# Reshaping a nanobody against a DUF1330 domain protein, one variant at a time

The target is a bacterial DUF1330 domain-containing protein.

Target sequence: MTAYIISRVSISDRQAMTGYMADAPESVHAYGGEYLVRTGDITALEGDAAYERVVVVKFPDRDKALAWYHSDEYRALRDVRWRSAEAHIICVPGEEG

Starting nanobody, with residues in both chains numbered sequentially: QVQLQESGGGLVQAGGSLRLSCAASGNDFSKSLLGWYRQAPGKERELVASIRSRGKAVYADSVKGRFTISRDNAKNTVYLQMNSLKPEDTAVYYCAAYWPSYSGDGGYYYDYTKYWGQGTQVTVSS

Predicted structure:
Amino acid sequence: MTAYIISRVSISDRQAMTGYMADAPESVHAYGGEYLVRTGDITALEGDAAYERVVVVKFPDRDKALAWYHSDEYRALRDVRWRSAEAHIICVPGEEG
Amino acid sequence: QVQLQESGGGLVQAGGSLRLSCAASGNDFSKSLLGWYRQAPGKERELVASIRSRGKAVYADSVKGRFTISRDNAKNTVYLQMNSLKPEDTAVYYCAAYWPSYSGDGGYYYDYTKYWGQGTQVTVSS
């Protein structure tokens, strides 16, 4: 079953985040992930739209999404993001087709 | 611009082996993420294995321990060694590459262009 990683991100240190953003896509693709959304163009409809960017990545299944997130190579990148941005990240299943 | 050409497919009995090759044209092969995907009739194309520019490989669970992806940057070639083949491995196998390109949109990240080969048929008889 297809899985999605949905991230809402506010960047506090843009220079540090540049390294993360340059290197993270290869790690995503290596685990079969594909970007569906990567944007700062956000229209707030309800609630506080405090986040600067939204990222949605589609993975073949939940196991691949979690394997990517917990991989040693992503862990190093995640440490950079933790110091350079505030993010709320979830993994959710897709609809069955 | 980038062209990918697979070879090495064919008919093999269950338990047998095949080695697929994919030759790539273009610069920056050593910086690309390479992979093999497969598509069986009536199914979606699925990742079989990928190999990062620095050599770390990721495998689908169904092929772990049986298949090995490798790359030869001097020959601009990626390989898939397929051992202990099963009828369920029957599919068209596609070479794929995520080739680096510079982003023109604000410069936040390295962008990648995805390229596909034409595919090579692997048929495993019981």

Every structure and every binding outcome in this document is a computational prediction, not a measured value.

## 1. Gly107 to Asn, Tyr112 to Phe

Given Gly107 to Asn together with Tyr112 to Phe, the model would expect binding that is diminished, so the starting design remains the parent sequence. Both positions are in CDR3. In the parent, Gly107 only grazes target Thr18, while Tyr112 rests against target Pro25. The model can't place this variant reliably, so its new contacts are unknown. Phe112 keeps the aromatic ring but drops the hydroxyl, which may mean the ring alone is not enough here. The pairing leaves that open.

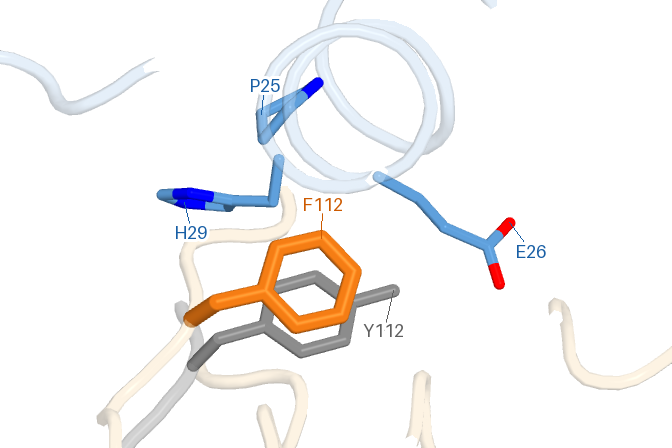
Close-up of Tyr112 to Phe, old side chain gray and new one orange, with target residues Pro25, Glu26 and His29 in blue. Each close-up shows one of several predicted models, with close polar atoms joined by dashes; the text counts only contacts that most of the models share.

## 2. Val58 to Tyr, Tyr108 to Leu

As far as binding the target goes, Val58 to Tyr with Tyr108 to Leu is predicted to be detrimental. The parent sequence stays. Val58, in CDR2, sits against target Tyr31. Tyr108, in CDR3, hydrogen-bonds to target Arg14 and covers part of target Met21. Leu108 could still offer Met21 a greasy surface, but its side chain can't hydrogen-bond, which may be part of the cost. No dependable pose is available to check that, or to show how Tyr58 sits.

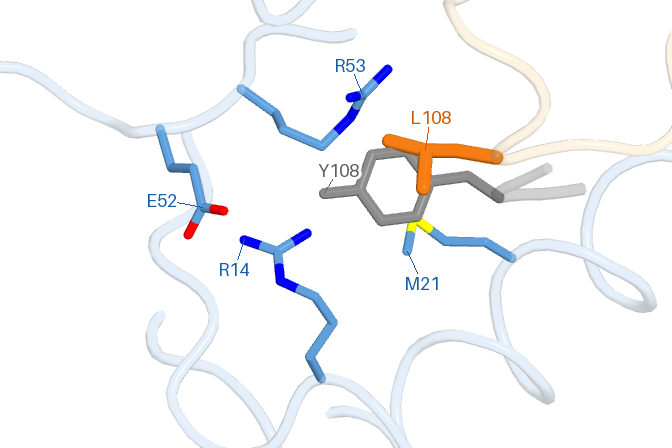
Close-up of Tyr108 to Leu, with target residues Arg14, Met21, Glu52 and Arg53.

## 3. Ser50 to Gln, Arg52 to Lys

Swap in Ser50 to Gln and Arg52 to Lys and the binder ends up, by prediction, a weaker binder. Neither replacement is kept. Both are in CDR2. The Ser50 side chain hydrogen-bonds to the backbone of target Ala30, and Arg52 forms salt bridges with target Glu26 and Glu73 while lying across Ser27 and Ala30. Lys52 preserves the positive charge, so charge alone doesn't explain the drop. The longer Gln50 may not fit where a small serine did, but the modelled pose is too uncertain to confirm it.

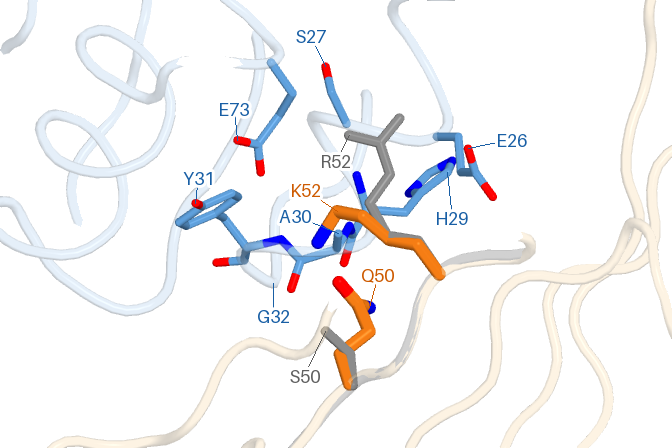
Close-up of Ser50 to Gln and Arg52 to Lys, the variant laid onto the earlier design's pose, with target residues Glu26, Ser27, His29, Ala30, Tyr31, Gly32 and Glu73.

## 4. Ser53 to Asn, Tyr108 to Met, Asp111 to Gly, Tyr112 to Ile

Annotation for Ser53 to Asn, Tyr108 to Met, Asp111 to Gly and Tyr112 to Ile: probably a worse binder. The parent sequence carries on. Ser53 in CDR2 hydrogen-bonds to target Glu26 through both its backbone and its side chain. In CDR3, Tyr108 meets target Arg14 and Met21, Asp111 lies close to target Arg38, and Tyr112 touches Pro25. Gly111 removes a negative charge near a positive one, a plausible cost. With four replacements and no trustworthy pose, the blame can't be divided.

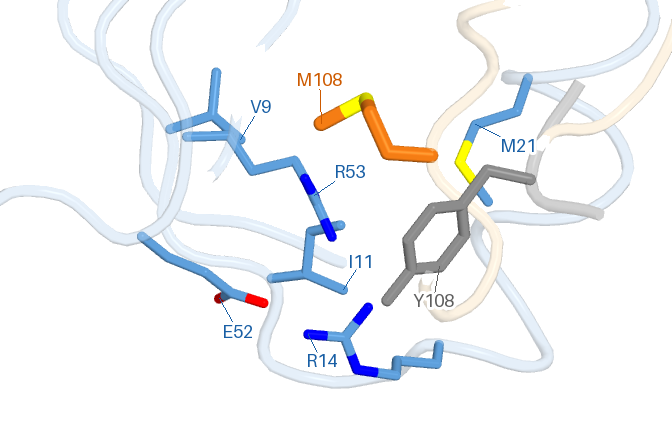
Close-up of Tyr108 to Met, with target residues Val9, Ile11, Arg14, Met21, Glu52 and Arg53.

## 5. Arg52 to Leu, Val58 to Thr, Tyr108 to Val, Tyr112 to Leu

Flag on Arg52 to Leu, Val58 to Thr, Tyr108 to Val and Tyr112 to Leu: possible affinity loss, by the model's ranking. The parent sequence is unchanged. Leu52 gives up the salt bridges to target Glu26 and Glu73. Val108 can't make the side-chain hydrogen bond to Arg14, and Leu112 replaces the ring beside Pro25. Thr58 is close in size to valine but more polar, facing target Tyr31. The contacts don't show which of these matters, since the variant has no pose worth reading.

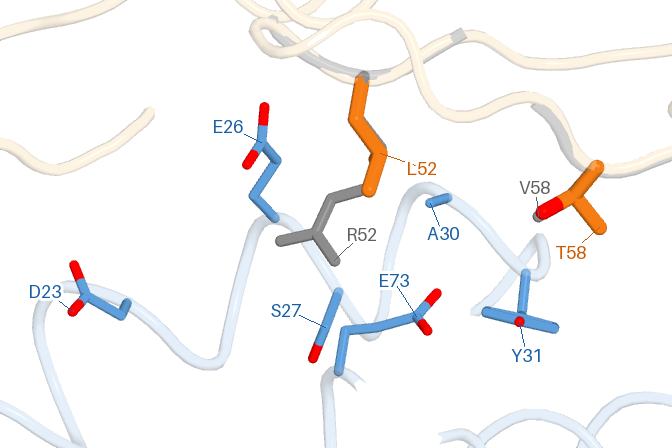
Close-up of Arg52 to Leu and Val58 to Thr, the variant laid onto the earlier design's pose, with target residues Asp23, Glu26, Ser27, Ala30, Tyr31 and Glu73.

## 6. Ser32 to Asn, Arg52 to His, Tyr59 to His, Tyr109 to Arg

Given Ser32 to Asn, Arg52 to His, Tyr59 to His and Tyr109 to Arg, the model would expect binding that is diminished. The parent sequence holds. Ser32 in CDR1 and Tyr59 in CDR2 make only marginal contact, with target Glu26 and Lys64 respectively. Arg52 and Tyr109 do more: the first pairs with Glu26 and Glu73, the second lies on target Met21 and Arg38. Arg109 would bring positive charge towards Arg38, so repulsion is a possible contributor, though the model offers no firm placement.

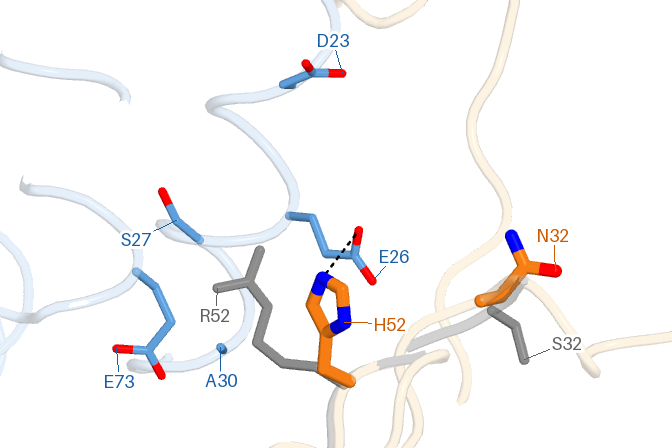
Close-up of Ser32 to Asn and Arg52 to His, with target residues Asp23, Glu26, Ser27, Ala30 and Glu73.

## 7. Ser53 to Arg, Tyr108 to Val

As far as binding the target goes, Ser53 to Arg with Tyr108 to Val is predicted to be beneficial, and this variant becomes the parent sequence. Arg53 forms salt bridges with target Asp23 and Glu26, and its backbone still hydrogen-bonds to Glu26. Val108 loses the hydrogen bond to Arg14 but stays against Met21. Nearby, binder Lys56 now also lies along target Glu73. The likeliest reason for the gain is the new positive charge facing an acidic patch, although the two replacements were not separated.

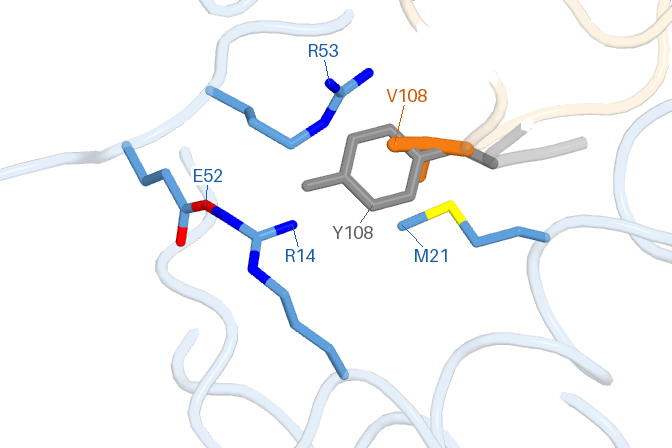
Close-up of Tyr108 to Val, with target residues Arg14, Met21, Glu52 and Arg53.

## 8. Tyr98 to Thr, Val108 to Pro, Tyr109 to Arg, Tyr112 to Phe

Swap in Tyr98 to Thr, Val108 to Pro, Tyr109 to Arg and Tyr112 to Phe and the binder ends up a far weaker binder, as modelled. The parent sequence stays. All four are in CDR3. Tyr98 touches target His29 and hydrogen-bonds to Glu34, Val108 covers Met21, and Tyr112 reaches Pro25, Glu26 and His29. Tyr109 now spans Met21 and two target arginines, Arg38 and Arg53. Placing Arg109 beside them may cause repulsion, but the other three changes may contribute, and the pose is unresolved.

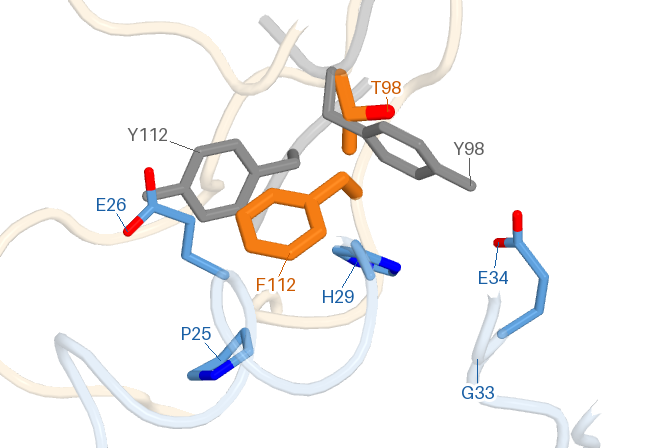
Close-up of Tyr98 to Thr and Tyr112 to Phe, the variant laid onto the earlier design's pose, with target residues Pro25, Glu26, His29, Gly33 and Glu34.

## 9. Tyr98 to Ile, Tyr109 to Asn

Annotation for Tyr98 to Ile and Tyr109 to Asn: probably a much worse binder. Neither is carried forward. Ile98 can't make the side-chain hydrogen bond that Tyr98 makes to target Glu34. Asn109 is small and polar where a broad ring covered Met21, Arg38 and Arg53. Lost aromatic surface is a reasonable inference, but the model settles on no clear pose, and the two effects are not isolated.

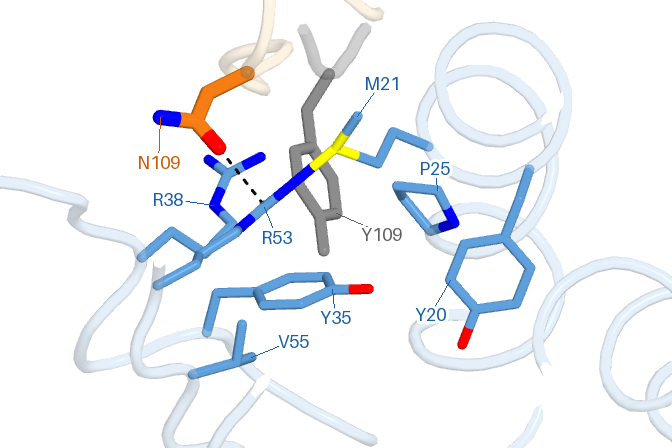
Close-up of Tyr109 to Asn, with target residues Tyr20, Met21, Pro25, Tyr35, Arg38, Arg53 and Val55.

## 10. Leu33 to Ser, Lys56 to Ser, Asp105 to Phe, Tyr109 to Thr

Flag on Leu33 to Ser, Lys56 to Ser, Asp105 to Phe and Tyr109 to Thr: possible affinity loss, and a large one in the model's ranking. The parent sequence stands. Leu33 in CDR1 nestles against target Glu26, His29 and Ala30. Lys56 pairs with Glu73, Asp105 pairs with target Arg53, and Tyr109 covers Met21 and its arginine neighbours. The replacements strip out two charged partners, a probable part of the cost. The variant's own contacts can't be read with confidence.

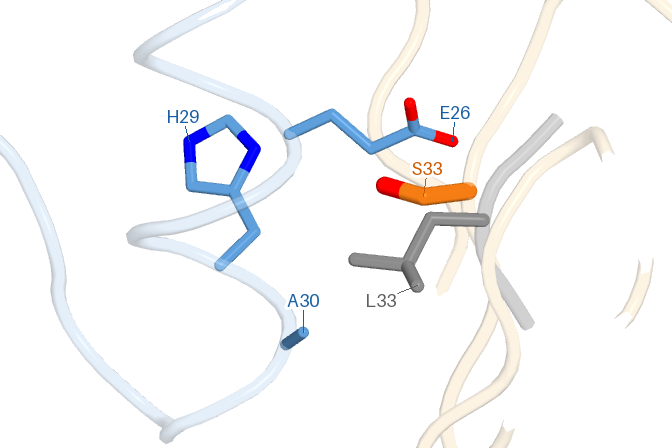
Close-up of Leu33 to Ser, with target residues Glu26, His29 and Ala30.

## 11. Arg52 to Phe, Gly106 to Asp

Given Arg52 to Phe and Gly106 to Asp, the model would expect binding that is greatly improved, and the pair enters the parent sequence. Arg52 had a salt bridge to target Glu26. Phe52 gives that up, yet lies across Glu26, Ser27, Ala30 and Glu73. Asp106, in CDR3, comes just within reach of target Arg14, where glycine had no steady contact. A large aromatic surface appears to suit position 52, but Asp106 arrived with it and may share the credit.

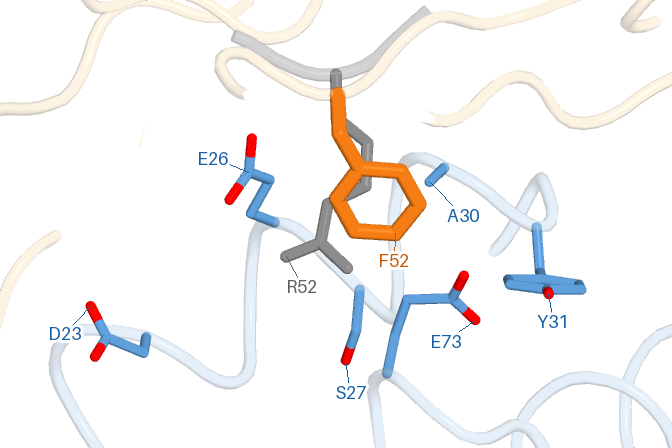
Close-up of Arg52 to Phe, with target residues Asp23, Glu26, Ser27, Ala30, Tyr31 and Glu73.

## 12. Val58 to Thr, Tyr109 to Thr

As far as binding the target goes, Val58 to Thr with Tyr109 to Thr is predicted to be detrimental. The parent sequence remains. Here the contacts can be read. Thr58 keeps touching target Tyr31, and its side chain adds a hydrogen bond to the backbone of Ala30. Thr109, by contrast, loses Met21 and only skims target Arg53. The shrinkage at 109 is the more likely problem, though the pair was never split.

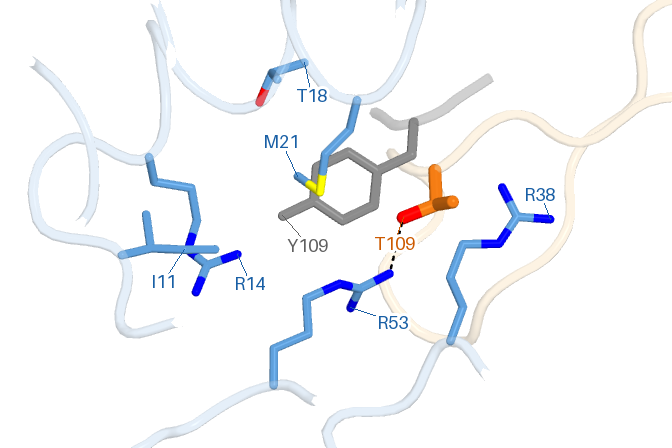
Close-up of Tyr109 to Thr, with target residues Ile11, Arg14, Thr18, Met21, Arg38 and Arg53.

## 13. Leu33 to Gly, Tyr112 to Arg

Swap in Leu33 to Gly and Tyr112 to Arg and the binder ends up, in the model's view, a far weaker binder. Both replacements are dropped. Leu33 fills space beside target Glu26, His29 and Ala30, and Tyr112 contacts Pro25, Glu26 and His29. Glycine has no side chain to fill that space, which probably hurts. How Arg112 behaves is unclear, as no convincing pose emerges.

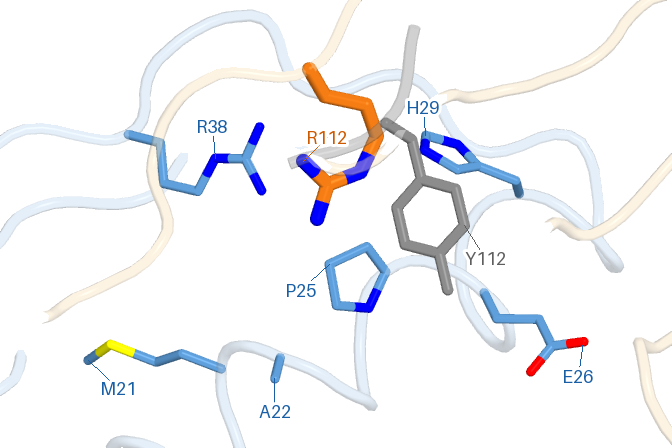
Close-up of Tyr112 to Arg, with target residues Met21, Ala22, Pro25, Glu26, His29 and Arg38.

## 14. Ser50 to Tyr, Val58 to Phe, Tyr110 to Asp, Tyr112 to Ile

Annotation for Ser50 to Tyr, Val58 to Phe, Tyr110 to Asp and Tyr112 to Ile: probably a much worse binder. The parent sequence is retained. Ser50 and Val58 are modest side chains beside target Ala30 and Tyr31, while Tyr110 covers Ala22 and Tyr112 covers Pro25. Two bulky rings in CDR2 may overfill a snug area. That is only an inference, because four changes came together and the pose is unreliable.

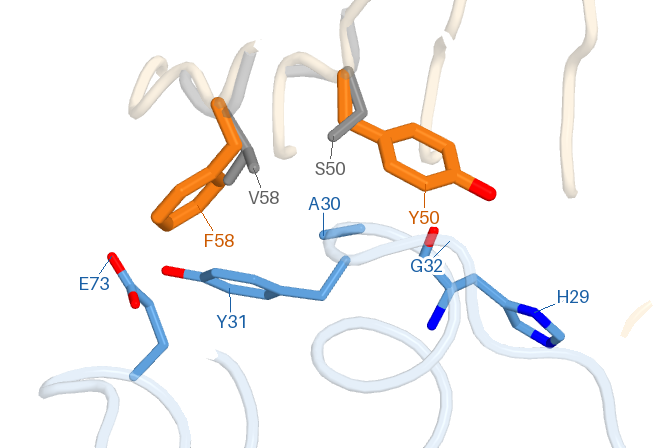
Close-up of Ser50 to Tyr and Val58 to Phe, the variant laid onto the earlier design's pose, with target residues His29, Ala30, Tyr31, Gly32 and Glu73.

## 15. Ser101 to Tyr, Tyr102 to Pro, Ser103 to Tyr, Val108 to Phe

Flag on Ser101 to Tyr, Tyr102 to Pro, Ser103 to Tyr and Val108 to Phe: possible affinity gain, as predicted, and the variant becomes the parent sequence. Val108 had been touching only target Thr18. Phe108 reaches Ile11, Arg14, Met17 and Met21, and Tyr103 hydrogen-bonds to target Arg53. Positions 101 and 102 have no steady target contact before or after. Binder Tyr110 gains Met21, while Leu47 loses Tyr31. Greater hydrophobic cover from Phe108 probably helps, but its share is not isolated.

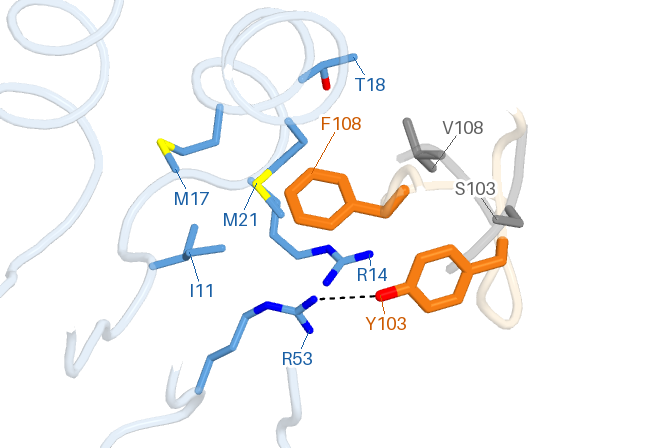
Close-up of Ser103 to Tyr and Val108 to Phe, with target residues Ile11, Arg14, Met17, Thr18, Met21 and Arg53.

## 16. Tyr103 to Asp, Asp111 to Pro

Given Tyr103 to Asp and Asp111 to Pro, the model would expect binding that is greatly diminished, so the parent sequence stands. Asp103 loses the hydrogen bond to target Arg53 and finds no steady replacement. Pro111 loses the salt bridge to Arg38, as an uncharged side chain must, and that is a likely part of the cost. Phe108 also leaves Met17, and Tyr109 leaves Met21. Some new contacts with target Arg38 and Arg53 appear, evidently without making up the difference.

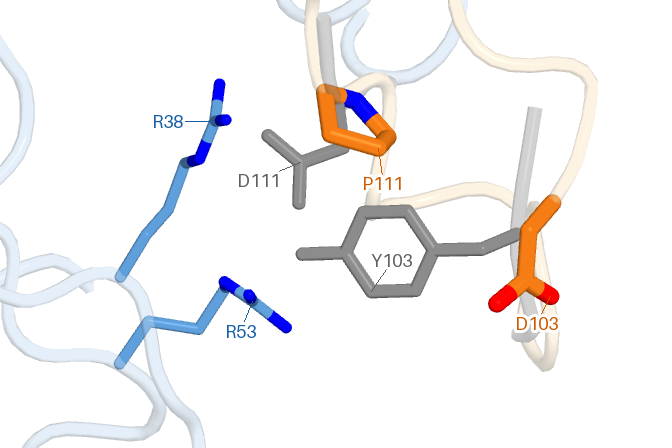
Close-up of Tyr103 to Asp and Asp111 to Pro, with target residues Arg38 and Arg53.

## 17. Tyr59 to Phe, Lys114 to Leu

As far as binding the target goes, Tyr59 to Phe with Lys114 to Leu is predicted to be detrimental, and neither is adopted. Phe59 keeps the same faint contact with target Lys64. Leu114 loses the salt bridge to Glu34 and touches nothing steadily, while Tyr98 loses its hydrogen bond to that same glutamate. An uncharged residue at 114 leaves Glu34 without its charged partner, the likeliest explanation.

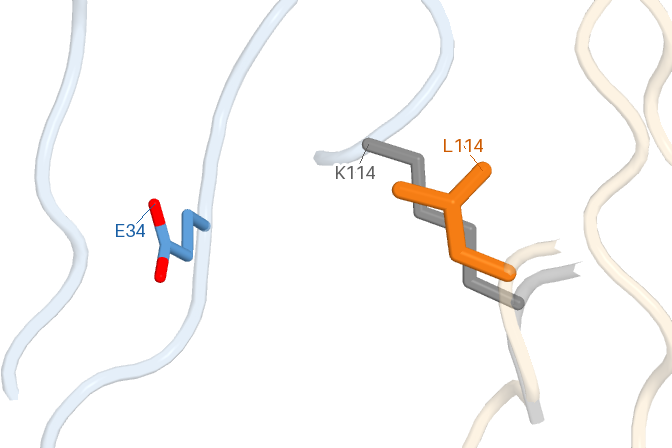
Close-up of Lys114 to Leu, with target residue Glu34.

## The overall best

The best design is the variant from trial 15, predicted to bind far better than the starting nanobody.

Final sequence: QVQLQESGGGLVQAGGSLRLSCAASGNDFSKSLLGWYRQAPGKERELVASIFRRGKAVYADSVKGRFTISRDNAKNTVYLQMNSLKPEDTAVYYCAAYWPYPYGDDGFYYDYTKYWGQGTQVTVSS

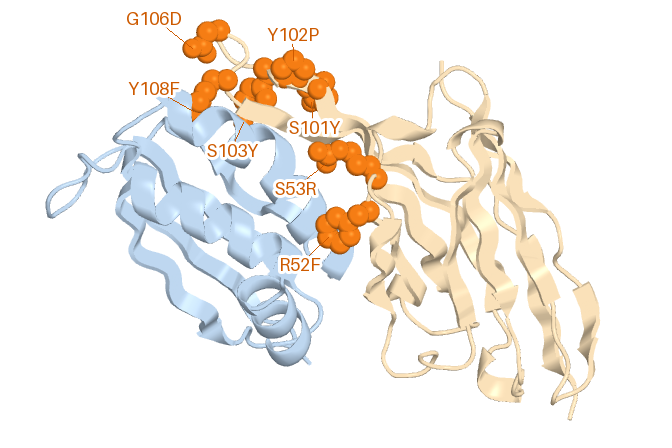
The whole final complex, target pale blue and binder pale orange, with side chains that differ from the start shown as orange spheres.

## What this target wants from a binder

The predictions favor a CDR2 that combines positive charge with one large aromatic. Arg53 answers target Asp23 and Glu26, Lys56 answers Glu73, and Phe52 covers the surface between. Lys, Leu and His at 52 all sat in variants predicted to be weaker, though always with other changes. Ser50 and Val58 look best left small: larger residues there coincided with predicted losses, while Thr58 remains unsettled.

In CDR1, a hydrophobic Leu33 is favored; Ser and Gly both appeared in variants predicted to be much weaker.

CDR3 needs aromatics and well-placed charge. Tyr98, Tyr109 and Tyr112 are worth keeping, since every variant that replaced any of them was predicted to be weaker, though never as a single change. Avoid arginine at 109, near target Arg38 and Arg53. Position 108 seems to favor hydrophobic bulk, with Phe in the best design; Val appeared in both a better and a worse variant, so its neighbours matter. Keep acids facing the target's arginines, with Asp111 towards Arg38 and Asp106 towards Arg14, and keep Lys114 for Glu34. All of these lessons come from combined replacements, so single changes would be the natural next test.